Biochemist: The target is a Burkholderia protein, or possibly one domain of it, described as a DSP-PTPase phosphatase fused to an NAD+ kinase domain.

Its sequence is: MKQFGISNERWLDECTLTSGQPSAEQFGRLASEGFEVVIDLAPTDARYSIEDEAGLMQRLGIEYHFLPVNFKAPTLADFVRFCAVYHASAGRRRLVHCAANYRVSAFVAHYQMIYHGWTTEQADAWVADIWKMADYPVWERFIRMLRDNLFMARAA

The starting minibinder, 67 residues long, is: SPAQTRENIRMVLTLMALYAEDRGREYERIKGDGRKARALLREFATDMRVFTNILSDLVARLRRELQ

In silico complex, binder last:
């Protein structure tokens, strides 16, 4: 699988790359490699955002979806909107990114549980490759709520 | 397997119910603002259509597994 040097980049499959924030130059390389879709979960932030990412995607001919997730307050609505866009882009060469792949790894893993039958162990392993979610109580509570409601009989 | 696919279907239905409850609470909070209320209902309908597509895919998978 091609590597682009993006922060915390990790391929899910032949079509889907996950990562932290790409530079403008890295987006140019993604375009030259036939990426068709970018799903961006990071709110605009001076520490990691590039100038006018949406405009860059338009110039590169990449379909862009800006679905910001507040790292300190993820919501069920955030996850559902991600699932909608992500499901609609299945099979297309795509990048899903935020600042550091924290939000993305959690959302992708739990989409995989819903549609592709990933176990909690597979989802945990996917997330743990990127970050220790247990160190972030709001994320622990959010993910626990989601899992408990999705397969309560198995989790109990 | 058929058992796993049935469980995935149950998971999607549960997520749809949780989402509907969450969006219902938000609707009650903003219903006095007609523009926000209309936008919320449009977003909700779009999102529910996606879940319906996911369910259709899973049902088709289940039907193949049972043949």
């Amino acid at each position: 699988m091609k590597q682009f040097g993006i922060s915390n980049e990790r391929w899910l499959d032949e079509c889907t790359l996950t990562s932290g924030q790409p530079s403008a130059e890295q987006f140019g390389r993604l375009a030259s490699e036939g990426f068709e879709v970018v799903i961006d979960l990071a709110p605009t932030d001076a520490r990691y955002s590039i100038e006018d990412e949406a405009g860059l995607m338009q110039r590169l001919g990449i379909e862009y979806h800006f679905l910001p997730v507040n790292f300190k307050a993820p919501t069920l609505a955030d996850f559902v909107r991600f699932c909608a866009v992500y499901h609609a882009s299945a099979g297309r060469r795509r990048l899903v990114h935020c600042a550091a792949n924290y939000r993305v790894s959690a959302f992708v893993a739990h989409y995989q549980m819903i549609y592709h039958g990933w176990t909690t162990e597979q989802a945990d392993a996917w997330v743990a490759d990127i970050w220790k979610m247990a160190d972030y109580p709001v994320w622990e509570r959010f993910i626990r709520m989601l899992r408990d409601n999705l397969f309560m009989a198995r989790a109990a | 397997s058929p058992a796993q696919t049935r469980e995935n279907i149950r998971m999607v239905l549960t997520l749809m119910a949780l989402y509907a409850e969450d969006r219902g609470r938000e609707y009650e909070r903003i219903k006095g603002d007609g523009r926000k209320a209309r936008a919320l209902l449009r977003e909700f309908a779009t999102d529910m259509r996606v879940f319906t597509n996911i369910l259709s895919d899973l049902v088709a998978r289940l039907r193949r597994e049972l043949q």

Where do they meet?

Structural biologist: At a mostly helical site spanning target residues 76–87, 111–117 and 146–156, which faces the binder's first two helices. All structures and binding effects here are computed, not measured. Each variant is compared with the baseline, the best design so far.

Biochemist: Does editing the binder with p.Ile54Gln and p.Asp57Val do anything to binding?

Structural biologist: Yes, it weakens predicted binding. On helix 2, Ile54 rests against target His87 and Tyr115, while Asp57 hydrogen-bonds to His87. The variant cannot be placed reliably; losing either the hydrophobic packing or the hydrogen bond could be responsible.

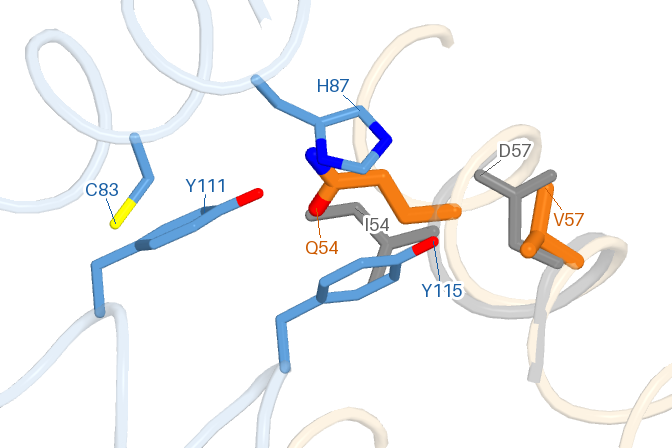
Edits p.Ile54Gln and p.Asp57Val overlaid on the baseline pose, with old side chains gray, new ones orange and target residues, including His87 and Tyr115, blue. Each close-up shows one of several predicted models, with close polar atoms joined by dashes; the text follows the consensus of the predictions, so the two can differ.

Biochemist: Is p.Met11Gln with p.Arg61Met likely to hurt the interaction?

Structural biologist: No, it is predicted to stay about the same. Binder position 11 trades target Leu150 for Phe151, and position 61 loses a faint contact with Tyr115. Binder Val12 reaches Tyr115 as Leu58 leaves it, so the shifts may cancel.

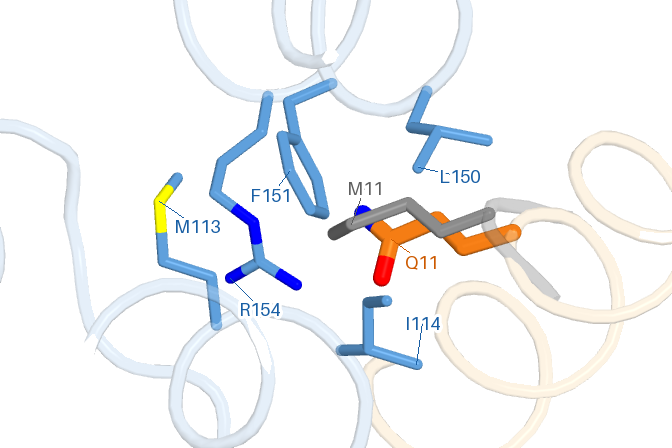
Edit p.Met11Gln beside target Ile114, Leu150 and Phe151.

Biochemist: Is it correct that p.Gln4Tyr with p.Ile54Thr outperforms the baseline?

Structural biologist: No, it is predicted to underperform, with no dependable pose. Binder Gln4 only grazes target Gly117, so I suspect the smaller, more polar Thr54 covers His87 and Tyr115 poorly, though neither edit is isolated.

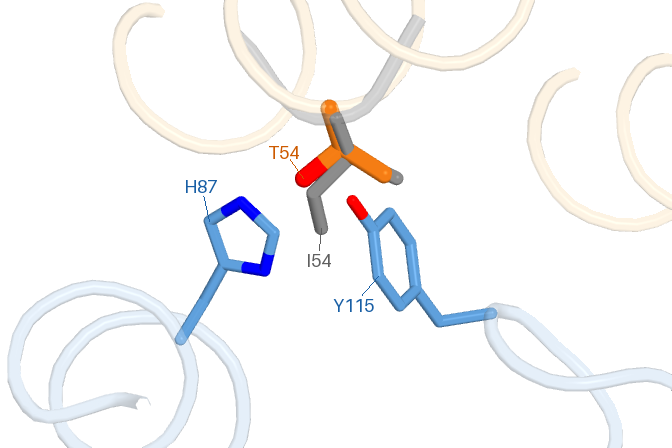
Edit p.Ile54Thr overlaid on the baseline pose beside target His87 and Tyr115.

Biochemist: Is the binder improved by p.Arg23Ala with p.Arg61Tyr?

Structural biologist: It appears not; predicted binding worsens greatly, and placement becomes uncertain. Binder Arg23 sits near the like-charged target Arg81, and Arg61 just brushes Tyr115. Those contacts don't explain the loss.

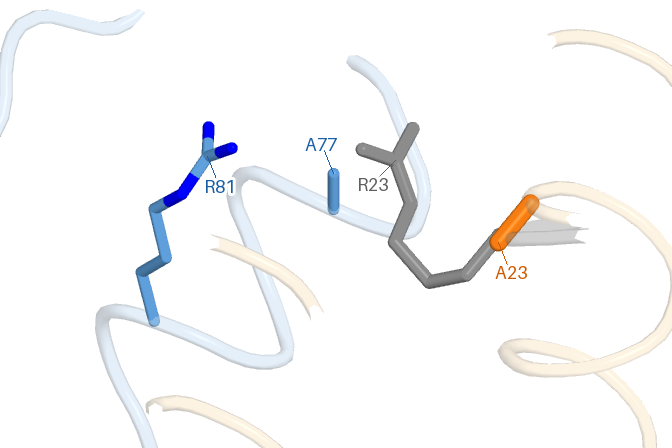
Edit p.Arg23Ala near target Ala77 and Arg81.

Biochemist: Does p.Arg23Leu with p.Ile54Leu affect binding at all?

Structural biologist: Yes, modelled binding weakens. One edit removes a positive charge near target Arg81, and the other keeps a hydrophobic side chain for His87 and Tyr115. Without a trustworthy pose, the cause is unclear.

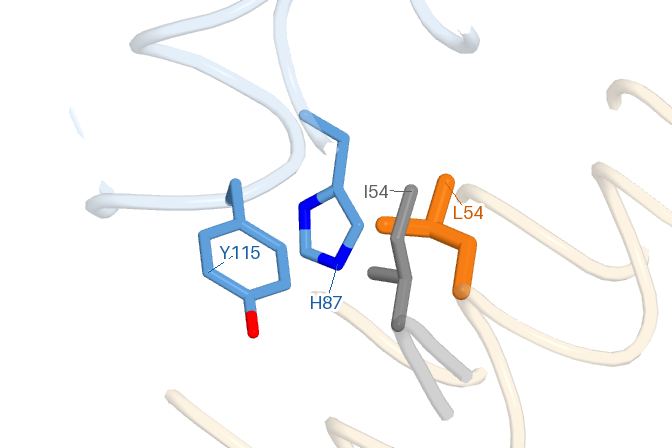
Edit p.Ile54Leu beside target His87 and Tyr115.

Biochemist: Would p.Asp57Met alone hurt the interaction?

Structural biologist: Yes, it is predicted to hurt, leaving no settled pose. Methionine cannot reproduce the carboxylate's hydrogen bond to target His87, which suggests that this polar contact matters.

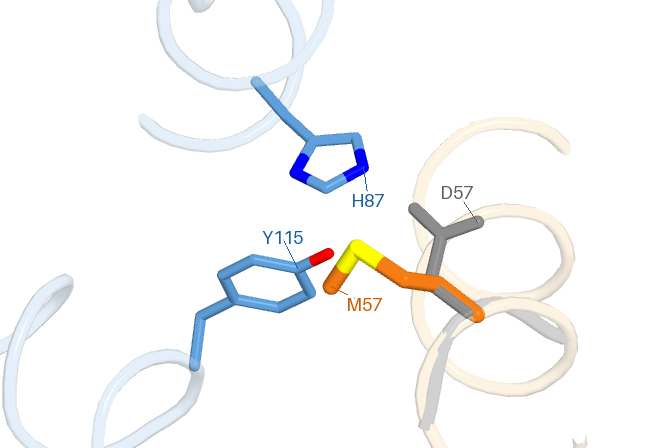
Edit p.Asp57Met overlaid on the baseline pose beside target His87 and Tyr115.

Biochemist: Is it fair to say p.Leu15Gly with p.Leu18Ser beats the baseline?

Structural biologist: No, its computed binding is far worse, and its placement unresolved. On helix 1, Leu15 lies against target Phe79 and Leu150, and Leu18 against Asn149. Shrinking both probably strips away packing, and glycine may also loosen the helix.

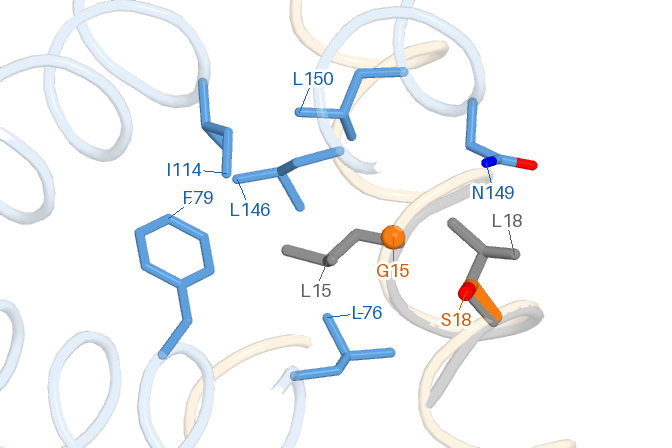
Edits p.Leu15Gly and p.Leu18Ser overlaid on the baseline pose near target Phe79, Asn149 and Leu150.

Biochemist: Is the binder improved by p.Asp47Thr?

Structural biologist: It appears so, by a large predicted margin. Asp47 presses a charge against hydrophobic target Val80. Thr47 only skims Val80 and Ala84, while binder Phe51 gains contact with Ala84. The benefit plausibly comes from no longer shielding a carboxylate from water. This becomes the baseline.

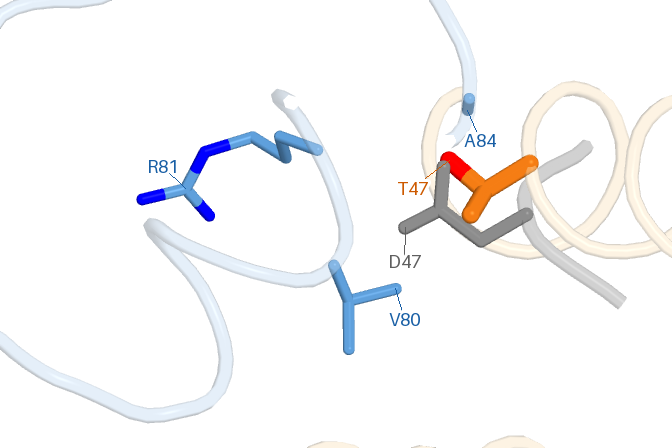
Edit p.Asp47Thr beside target Val80, Arg81 and Ala84.

Biochemist: Does p.Leu18Thr do anything to binding?

Structural biologist: Yes, it sharply weakens predicted binding. Thr18 still meets target Asn149 and adds Leu76, but binder Phe51 loses Ala84. Contacts alone hardly explain so large a drop; perhaps the short, branched threonine suits this helical position less well.

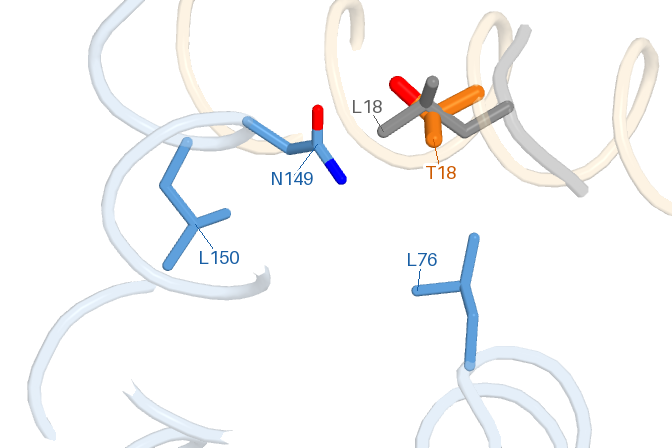
Edit p.Leu18Thr among target Leu76, Asn149 and Leu150.

Biochemist: Is p.Met11Leu with p.Glu43Arg likely to hurt?

Structural biologist: Yes, the predicted loss is large, and no reliable pose emerges. Binder Met11 touches target Ile114 and Phe151 in the baseline, while Glu43 forms a salt bridge with Arg81. Turning that attraction into repulsion is the likelier cause, though Leu11 may contribute.

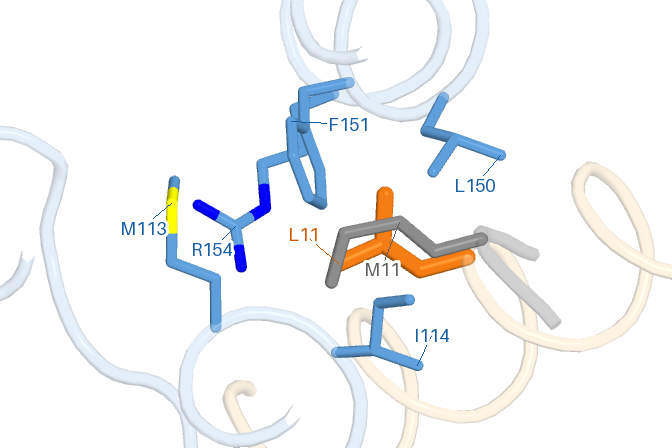
Edit p.Met11Leu near target Ile114, Leu150 and Phe151.

Biochemist: Is it correct that p.Phe51Met with p.Ile54Leu outperforms the baseline?

Structural biologist: Correct; it is predicted to do far better. Met51 keeps target Val80, Cys83 and Ala84, and Leu54 keeps His87 and Tyr115. Binder Asn8, Leu18 and Thr47 gain packing against Ile114, Leu76 and Val80, respectively. Flexible methionine may let both helices settle, but the credit belongs to the pair. Leu54 also appears in an earlier losing variant, so its effect may depend on context. Both edits carry forward.

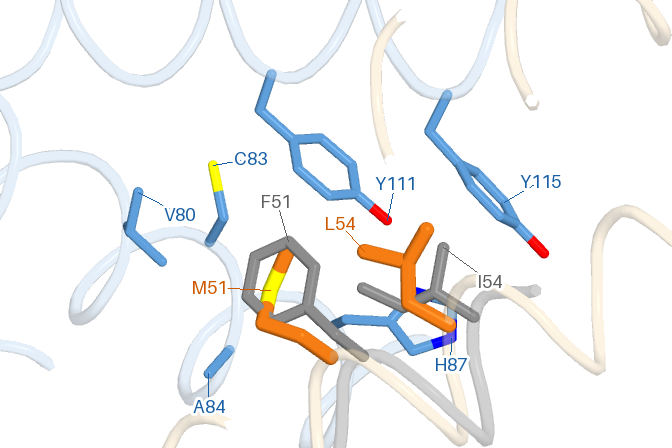
Edits p.Phe51Met and p.Ile54Leu beside target Val80, Cys83, Ala84, His87 and Tyr115.

Biochemist: Is this binder improved by p.Glu7Leu with p.Val50Gly?

Structural biologist: It appears so; computed binding improves. Glu7 by now only grazes target Phe151, whereas Leu7 leans on Arg154, possibly along its aliphatic stem. Gly50 gives up most of valine's contact with target Ala84, and binder Thr14 picks up Asn149. The contributions can't be separated, and both edits join the baseline.

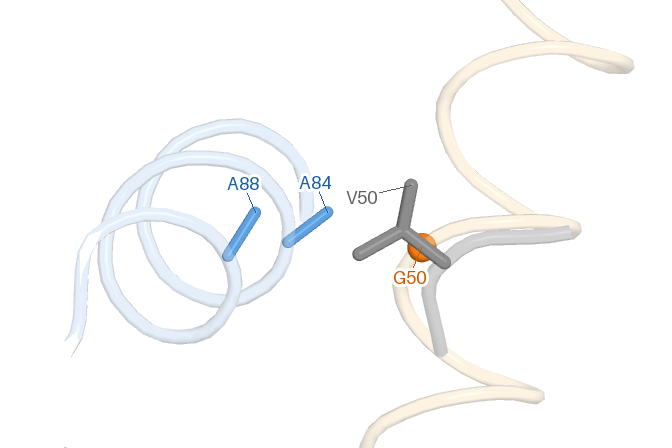
Edit p.Val50Gly near target Ala84 and Ala88.

Biochemist: Does p.Leu15Asn with p.Asp57Ala change binding?

Structural biologist: Yes, it greatly weakens modelled binding. Leu15 nestles among target Phe79, Val80, Ile114 and Leu150, a hydrophobic patch that polar Asn15 scarcely engages. Ala57 loses the hydrogen bond to target His87 and most packing there and on Tyr115. Either loss could matter.

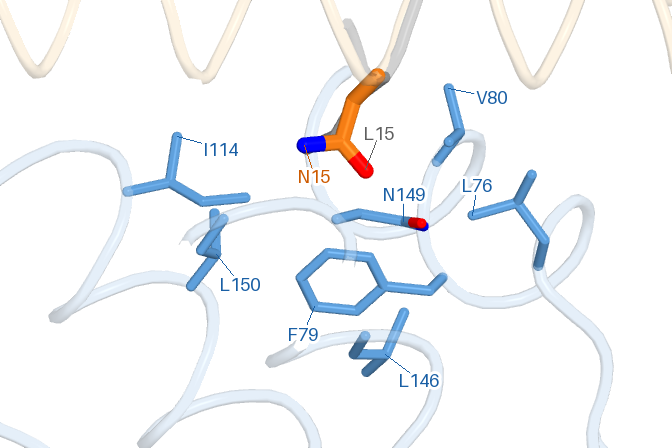
Edit p.Leu15Asn among target Phe79, Val80, Ile114 and Leu150.

Biochemist: Would p.Met11Glu with p.Arg23Ala hurt the interaction?

Structural biologist: No, it is expected to stay about level. Position 11 exchanges target Ile114 and Leu150 for Phe151 and a salt bridge with Arg154, while Ala23 removes the charge near Arg81. Binder Thr14 and Leu15 lose some packing, perhaps offsetting any gain. Tolerance of Ala23 here casts suspicion on Tyr61 in the earlier pairing, although the baseline differs.

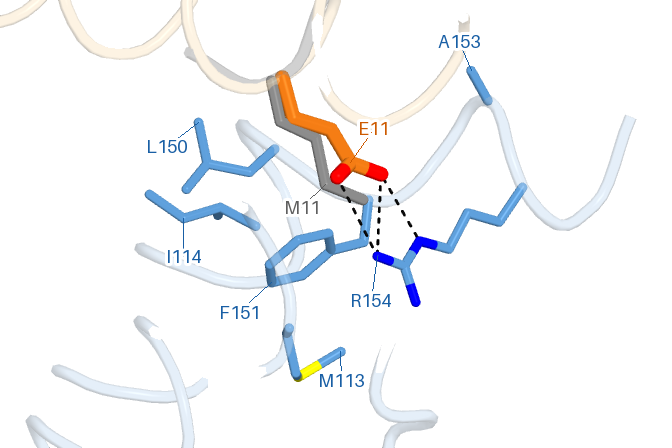
Edit p.Met11Glu near target Ile114, Leu150, Phe151 and Arg154.

Biochemist: Can we say p.Arg23Trp with p.Met51Asp outperforms the baseline?

Structural biologist: No, it falls far behind in predicted binding and finds no convincing pose. Asp51 would put a charge where methionine covers target Val80, Cys83 and Ala84, which is probably costly. Bulky Trp23 near target Arg81 could also interfere.

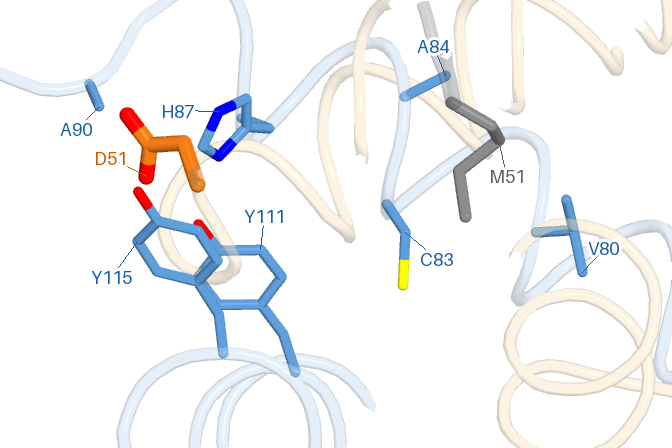
Edit p.Met51Asp overlaid on the baseline pose beside target Val80, Cys83 and Ala84.

Biochemist: Is the binder improved by p.Gln4Glu with p.Leu7Lys?

Structural biologist: It appears not; predicted binding hardly changes. Positions 4 and 7 let go of target Gly117 and Arg154, and binder Asn8 loses its hydrogen bond to the Tyr115 backbone. These contacts seem dispensable.

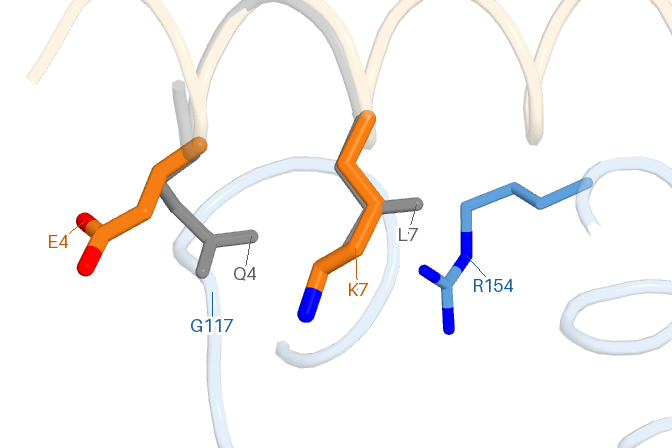
Edits p.Gln4Glu and p.Leu7Lys with target Gly117 and Arg154.

Biochemist: Which design comes out best overall?

Structural biologist: The one carrying p.Glu7Leu, p.Asp47Thr, p.Val50Gly, p.Phe51Met and p.Ile54Leu. It is predicted to bind far better than the start, with a confidently modelled interface.

Its sequence is: SPAQTRLNIRMVLTLMALYAEDRGREYERIKGDGRKARALLREFATTMRGMTNLLSDLVARLRRELQ

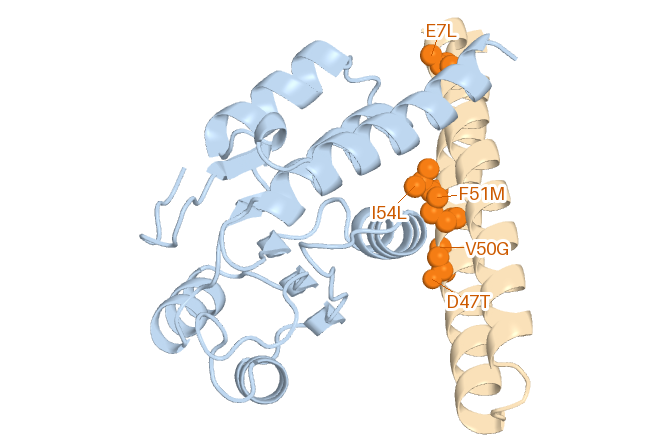
The final complex, with the target pale blue, the binder pale orange and side chains differing from the start as orange spheres.

Biochemist: What does this target want from a binder?

Structural biologist: The predictions favor a hydrophobic face across both helices. Binder Leu15 covers target Phe79, Val80, Ile114 and Leu150, while Leu18 meets Leu76 and Asn149. On helix 2, they favor uncharged Thr47 beside target Val80, with Met51 over Val80, Cys83 and Ala84, and Leu54 against His87 and Tyr115.

They also favor keeping two acidic binder residues: Glu43 for target Arg81, and Asp57 for target His87. Binder positions 4, 7 and 11 look more forgiving.

They argue against small or polar replacements at binder positions 15, 18 and 54, aspartate at 47 or 51, a positive charge at 43, and losing the hydrogen bond at 57. The evidence is most direct at 18, 47 and 57, where single edits isolate the effect; the rest is inferred from pairs.